A lone tyrosine, set in a loop, is the only aromatic residue at this site on a ComF family protein from Alteromonadales. Around it lie valine-rich strands, glycine-bearing loops and a few acidic side chains.

The target sequence is: MKTATWSQGNLNYVCDYPPYWIYGESKTHNPHRTQDTYRVMDMKNPDSRNYQTSLRHFQGKLLGFFRRFPELERYAAINLAIIPSSTAGKESVPLRAIVQHLNLNLPQTIRYNPQFLVRTYSVPSAHEGGQRNEQIHLDSIVVGTDIEPNVPLILLDDVYTTGSSMNACTRLLREAGVEHIYQLVLGKTV

The starting binder sequence is: MTAKERQIKKLRKGIKKLFDSIIKTYEKYKDNGDGDGDSDELLKDLKKQIKFLIELSKILRKLES

Folding the sequences together gives this model.
Amino acid sequence: MKTATWSQGNLNYVCDYPPYWIYGESKTHNPHRTQDTYRVMDMKNPDSRNYQTSLRHFQGKLLGFFRRFPELERYAAINLAIIPSSTAGKESVPLRAIVQHLNLNLPQTIRYNPQFLVRTYSVPSAHEGGQRNEQIHLDSIVVGTDIEPNVPLILLDDVYTTGSSMNACTRLLREAGVEHIYQLVLGKTV
Amino acid sequence: MTAKERQIKKLRKGIKKLFDSIIKTYEKYKDNGDGDGDSDELLKDLKKQIKFLIELSKILRKLES
Repeated sequence: MKTATWSQGNLNYVCDYPPYWIYGESKTHNPHRTQDTYRVMDMKNPDSRNYQTSLRHFQGKLLGFFRRFPELERYAAINLAIIPSSTAGKESVPLRAIVQHLNLNLPQTIRYNPQFLVRTYSVPSAHEGGQRNEQIHLDSIVVGTDIEPNVPLILLDDVYTTGSSMNACTRLLREAGVEHIYQLVLGKTV
Repeated sequence: MTAKERQIKKLRKGIKKLFDSIIKTYEKYKDNGDGDGDSDELLKDLKKQIKFLIELSKILRKLES
């Protein structure tokens, strides 16, 4: 885990997620990529040969990290929201499988509710050359249900790039009254 | 505009776009002919879109009430 100790003020993340190539179409592979970098890539495609092995890897790392979460010493249950896909109505199979694994192996309850954050219409993805600005996410995402203001909430995504969706969802959750938000991703670009 | 009014505006926009997408999916389904694999996938997509339209509509009614 790149993040050793839970932070409320800073992004929590498992590994670096550097670009595949140095300087665009260079034939040289990026030497800062690690095995965890490739595992994040494999988890993004459930049809990948290495999907299940990569999923189990992050399930184990996140279980260990959650066992060190100070809020789980104070709360029998906490909330978790997943940043919505750029495609409205699409759910993240690998991130949901991580949450299921946590609930099976922790004495506390991790309350995932897909209505905490709902994308109301599709926006361009990062791969499709989509906008990186925060406003696109603020305009298209709603908090679809009431959320207990004093219960800690983990805001989960697979990759952090510009932070636009993470920042937008954090603002929306704060506007909805959530007082304690912890940002967590698998891979952070450098 | 209030936070509530902003959420209502987002939901109405999303519902309109989803309805337009449902119409497009239905037109493709209608044009594809019966019993091929593409027709089954289009029907699956249509069912997902309609389920999501119902979900957005329920959230909107809660905010408008």

Every structure here is a model, and every effect on binding is a computed judgment of that model's interface, not a measurement. The binder has 65 residues, so any higher number belongs to the target. Each design is built on the best so far, called the reference, and compared with it. Initially, binder helix 1 lies against Thr120, Tyr121 and Val142 and reaches Glu175, while helix 2 meets Ala88, Gly89, Val118 and Gly144.

The first design has arginine in place of Leu11 on helix 1 and glutamine in place of Glu55 on helix 2. Predicted binding is far weaker. Leu11 rests on Thr120 and Val142, whereas Glu55 only grazes Gln115. The variant cannot be placed reliably, but a charge on that largely nonpolar patch is the likelier culprit.

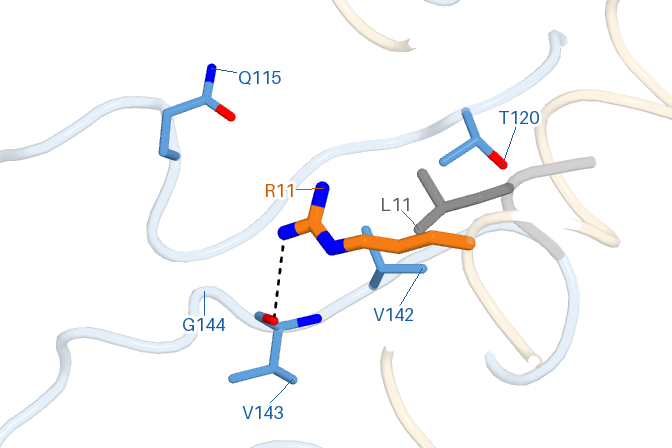
Arginine in place of Leu11 near Thr120 and Val142, with the old side chain gray, the new one orange and target residues blue. Each close-up shows one of several predicted models, with close polar atoms joined by dashes; only those that persist from model to model count as bonds in the text.

With glutamate in place of Lys17 on helix 1 and tyrosine in place of Phe52 on helix 2, predicted affinity falls sharply. Residue 17 still leans on Tyr121. Tyr52 keeps Ala88 and Gly89 and hydrogen-bonds to the Arg119 backbone, but gives up Val118, which Ile59 picks up. Either the added hydroxyl or the reversed charge could be responsible.

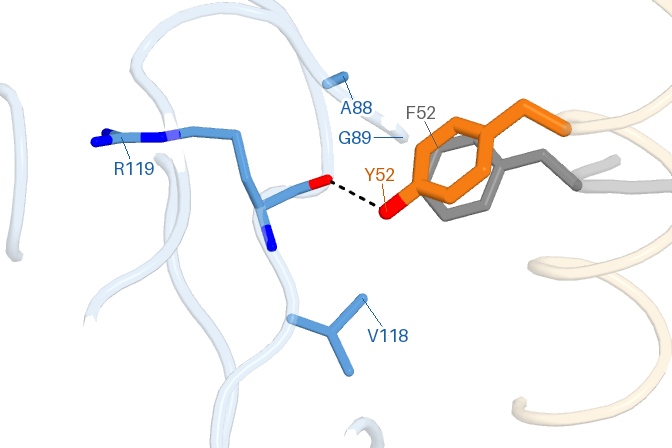
Tyrosine in place of Phe52, with Ala88, Gly89, Val118 and Arg119.

Lysine in place of Arg6 and glutamine in place of Lys10, both on helix 1, are predicted to be very damaging. Residue 6 keeps its salt bridge to Glu175. Lys10 hydrogen-bonds to the backbones of Leu138 and Ile141, bonds through its own backbone to Thr120, and lies against Asp139 and Val142. Glutamine retains only Leu138 and Val142, suggesting that a shorter, neutral side chain cannot do the same job.

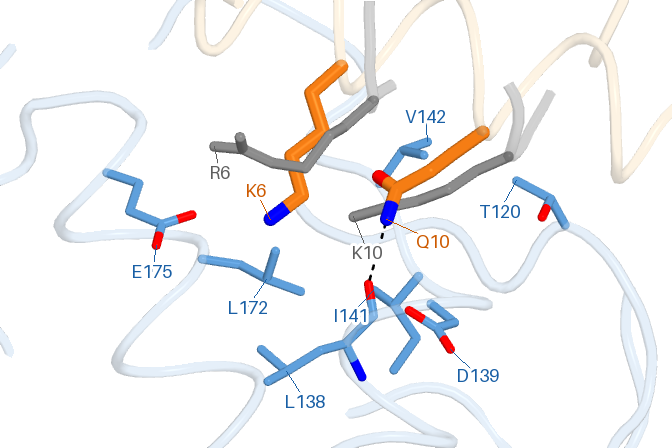
Glutamine in place of Lys10 and lysine in place of Arg6, with Leu138, Ile141 and Glu175.

Next comes leucine in place of both Lys13 on helix 1 and Ile59 on helix 2, and predicted binding is weaker. Leu13 still touches Tyr121, Leu59 adds Val118 to its Gly144 contact, and Lys62 gains a hydrogen bond to Gln115. However, Leu11 lifts off Thr120 and Val142, which may outweigh those gains.

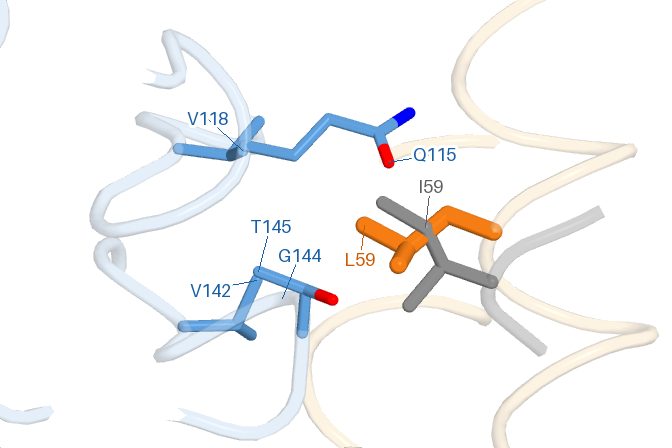
Leucine in place of Ile59, with Val118 and Gly144.

Methionine in place of Gln7 on helix 1, with arginine in place of Lys10, brings a steep fall in predicted affinity. Gln7 lies on Val142 and hydrogen-bonds to the Val143 backbone; methionine merely rests against Val143. Arg10 loses the bonds to Thr120 and Ile141, and Leu11 again loses its partners. Arginine's broad tip may fit poorly where lysine's compact amine sits.

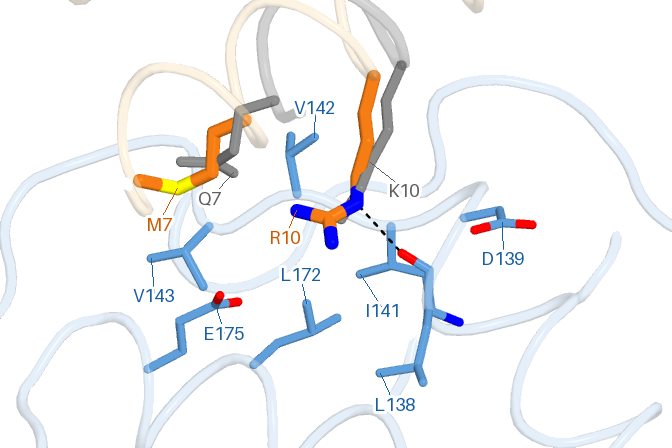
Arginine in place of Lys10 and methionine in place of Gln7, with Leu138, Ile141, Val142 and Val143.

Alanine in place of Gln7, together with arginine in place of Lys58 on helix 2, makes predicted binding stronger. Alanine gives up the Val143 hydrogen bond and only brushes Val142, while neither residue at 58 holds a lasting contact. The contacts do not explain the gain, though alanine generally favors helices. Both changes enter the reference.

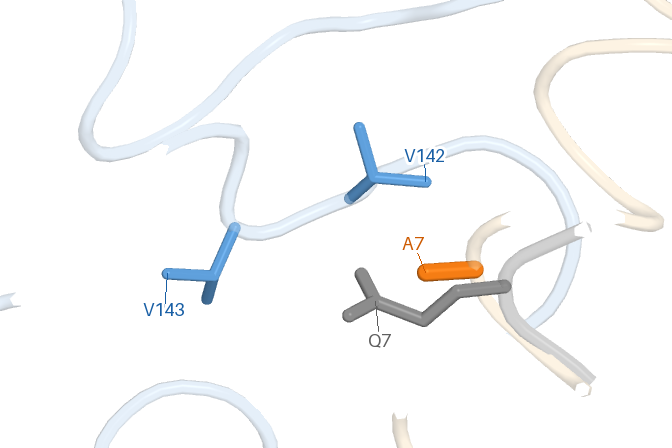
Alanine in place of Gln7, with Val142 and Val143.

When histidine goes in place of both Ala7 and Lys13, predicted affinity falls. His7 restores a hydrogen bond to the Val143 backbone, but His13 leaves Tyr121 and the binder sits differently. Recovering that bond is evidently no guarantee of improvement.

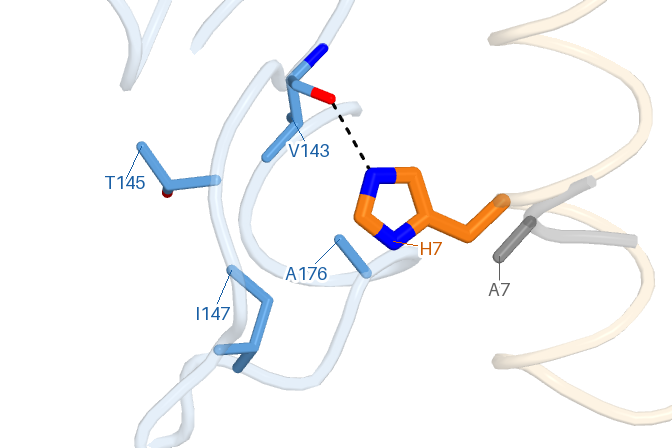
Histidine in place of Ala7 near Val143 and Thr145, with the old binder laid onto the new pose.

Isoleucine in place of Leu11 and leucine in place of Lys62 on helix 2 are predicted to be damaging. Ile11 keeps Val142 but loses Thr120, perhaps because it branches closer to the backbone. Leu62 drops lysine's faint contacts with Gln115, Gly144 and Thr145, while Ile59 gains Val118.

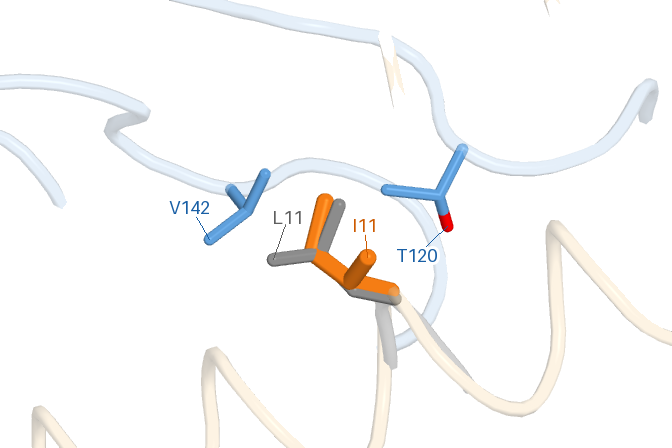
Isoleucine in place of Leu11, with Thr120 and Val142.

With glutamate in place of both Arg6 and helix 2's Leu56, predicted binding is much weaker. No dependable pose emerges. Glu6 would plausibly repel Glu175, arginine's salt-bridge partner, and Glu56 would put a charge where leucine skims Val118 and Thr120.

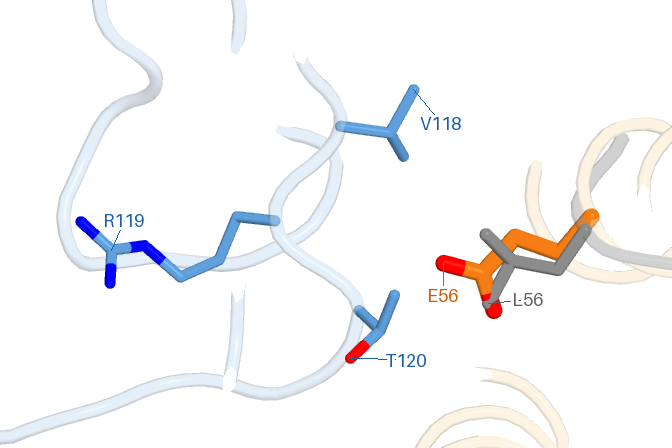
Glutamate in place of Leu56 near Val118 and Thr120, with the variant laid onto the earlier pose.

Glutamate in place of Lys10 and alanine in place of Lys13 send predicted affinity sharply down. The model finds no convincing placement. A carboxylate cannot donate lysine's hydrogen bonds to the Leu138 and Ile141 backbones and would sit near acidic Asp139. Alanine is probably also too short to reach Tyr121.

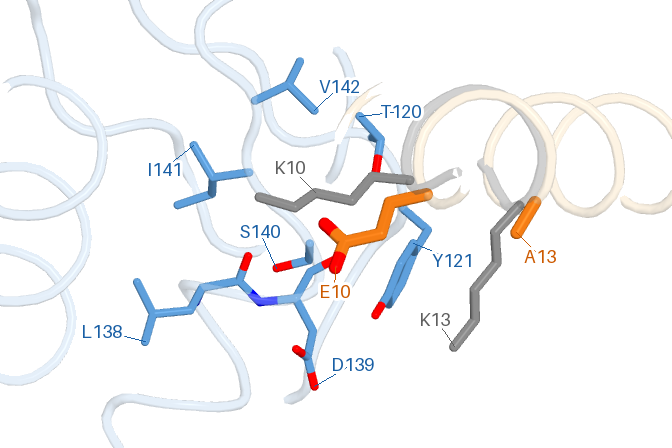
Glutamate in place of Lys10 and alanine in place of Lys13 near Tyr121, Leu138 and Asp139, with the variant laid onto the earlier pose.

On helix 2, threonine in place of Glu55 and tyrosine in place of Leu63 are predicted to be advantageous. Residue 55 still only grazes Gln115, but Tyr63 hydrogen-bonds to the Val143 backbone, where leucine made no lasting contact. Leu56 settles on Thr120, Lys62 on Thr145, and Ile59 trades Gln115 for Val118. Helix 2 seems better seated, though neither change is tested alone. Both are carried into the reference.

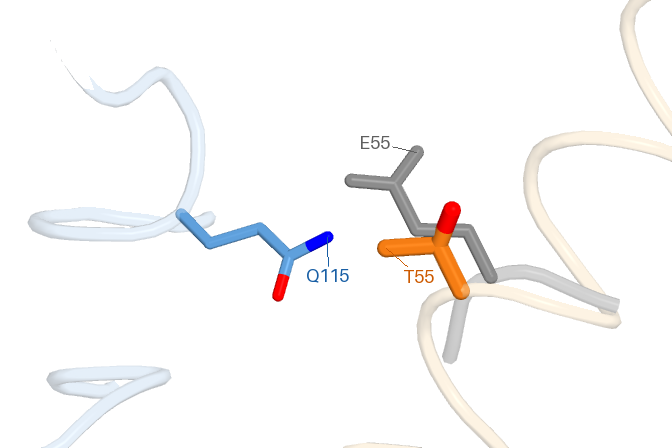
Threonine in place of Glu55, with Gln115.

For methionine in place of Ala7 and glutamate in place of Leu11, predicted binding is far weaker. The binder has no trustworthy pose. As with arginine earlier, a charge on the Thr120 and Val142 patch is a likely cause, although methionine's extra bulk beside Val142 may contribute.

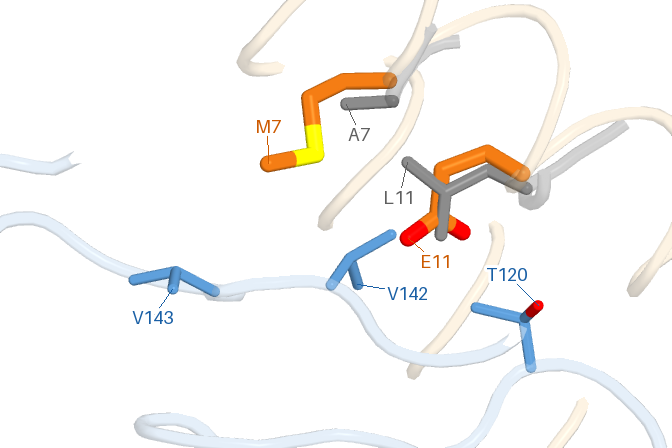
Glutamate in place of Leu11 and methionine in place of Ala7, with Thr120, Val142 and Val143.

Asparagine in place of Ile59 and glutamine in place of Tyr63 are predicted to be highly damaging. The binder shifts, with Asn59 hydrogen-bonding to the Gly144 backbone and Gln63 to Asp146. These polar contacts apparently cannot replace isoleucine's packing on Val118 and Gly144 and tyrosine's bond to Val143.

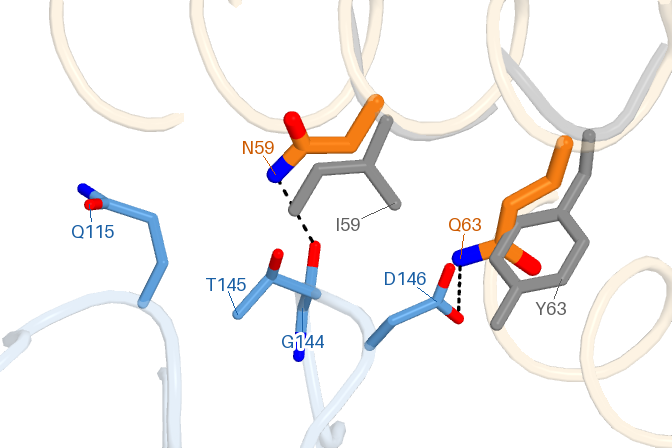
Asparagine in place of Ile59 and glutamine in place of Tyr63 near Gly144 and Asp146, with the old binder laid onto the new pose.

Glutamine in place of Arg58 and valine in place of Lys62 are predicted to be tolerated, with little difference either way. Gone are arginine's glancing touch on Gln115, lysine's packing on Gly144 and Thr145, its salt bridge to Asp146, and Ile59's contact with Val118. That salt bridge therefore seems to add little. The reference stays as it is.

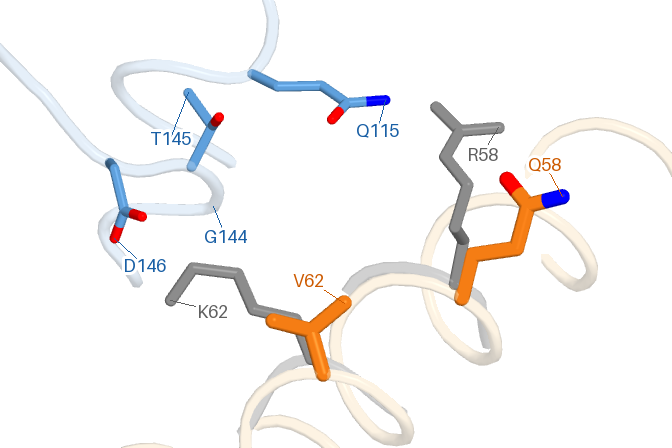
Valine in place of Lys62 and glutamine in place of Arg58, with Gln115, Thr145 and Asp146.

Pairing arginine in place of Lys10 with tyrosine in place of Ile59 makes predicted affinity fall a long way. Arg10 keeps the Thr120 and Leu138 bonds this time, but again misses Ile141 and now leaves Val142. Tyr59 swaps Gly144 for Gln115, and Tyr63 replaces Lys62 against Thr145. Either larger side chain could be upsetting the fit.

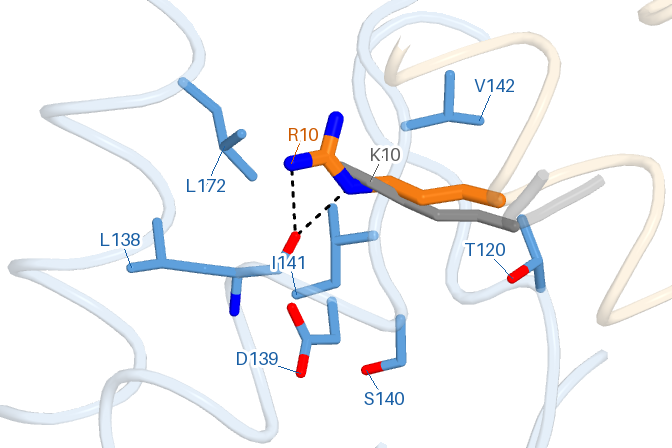
Arginine in place of Lys10, with Thr120, Leu138, Asp139 and Ile141.

Isoleucine in place of Leu11 returns alongside asparagine in place of Phe52, and predicted binding is weaker. Ile11 once more misses Thr120. Asn52 hardly reaches Ala88 and Gly89 and loses Val118, suggesting that a small polar group cannot cover the surface a flat ring does.

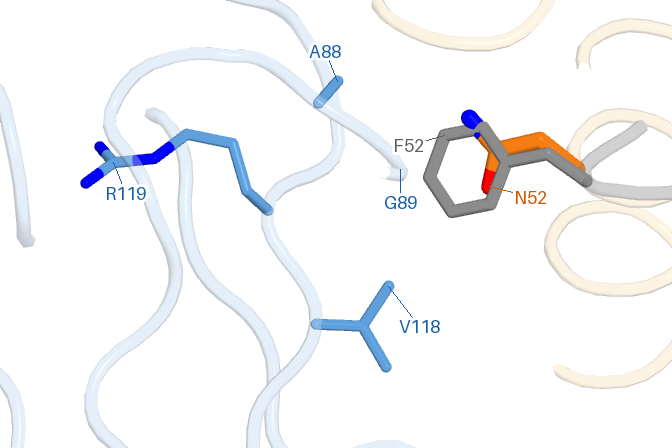
Asparagine in place of Phe52, with Ala88, Gly89 and Val118.

With tyrosine in place of Leu11 and threonine in place of Leu56, predicted affinity falls heavily. Tyr11 keeps Thr120 and Val142 and adds Val118, but Thr56 loses Thr120. Ile59 moves from Val118 to Gln115, Tyr63 gains Thr145, and both Ala3 and Arg6 part from Glu175. The larger ring may be nudging the helices out of position.

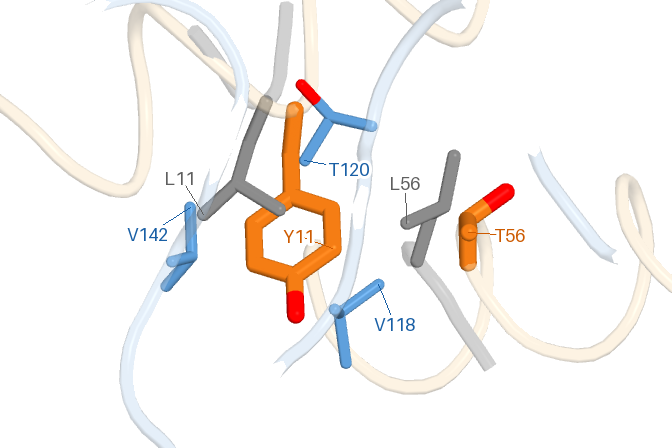
Tyrosine in place of Leu11 and threonine in place of Leu56, with Val118, Thr120 and Val142.

The best design overall carries Ala7, Thr55, Arg58 and Tyr63. Its interface is modelled with confidence, and its predicted binding is stronger than the starting binder's.

Its sequence is: MTAKERAIKKLRKGIKKLFDSIIKTYEKYKDNGDGDGDSDELLKDLKKQIKFLITLSRILRKYES

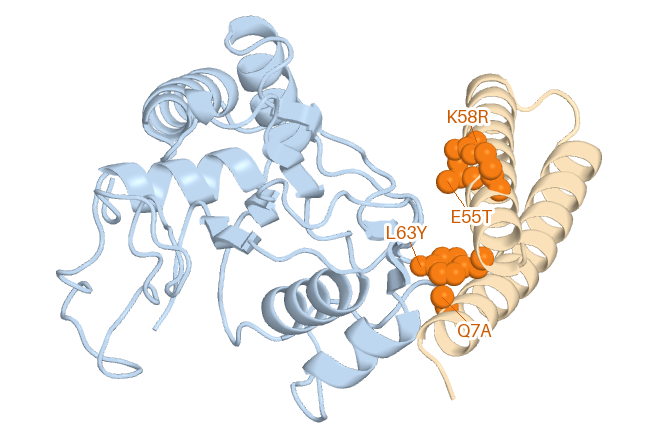
The whole final complex, with the target pale blue, the binder pale orange and side chains that differ from the start as orange spheres.

Because changes always come in pairs, preferences at single positions remain inferences. On helix 1, the predictions favor lysine at 10 to bond with the Leu138 and Ile141 backbones, leucine at 11 to span Thr120 and Val142, and a positive residue at 6 facing Glu175. They also favor a small residue at 7 and keeping the lysines at 13 and 17 against Tyr121. On helix 2, they favor phenylalanine at 52 over Ala88, Gly89 and Val118, leucine at 56 on Thr120, isoleucine at 59 on Val118 and Gly144, and tyrosine at 63 reaching the Val143 backbone. Positions 58 and 62 appear more forgiving. The predictions argue against replacing Lys10, even with arginine, against charge or extra bulk at 11, against an acid at 6, and against trading nonpolar packing at 52, 56 or 59 for polar groups.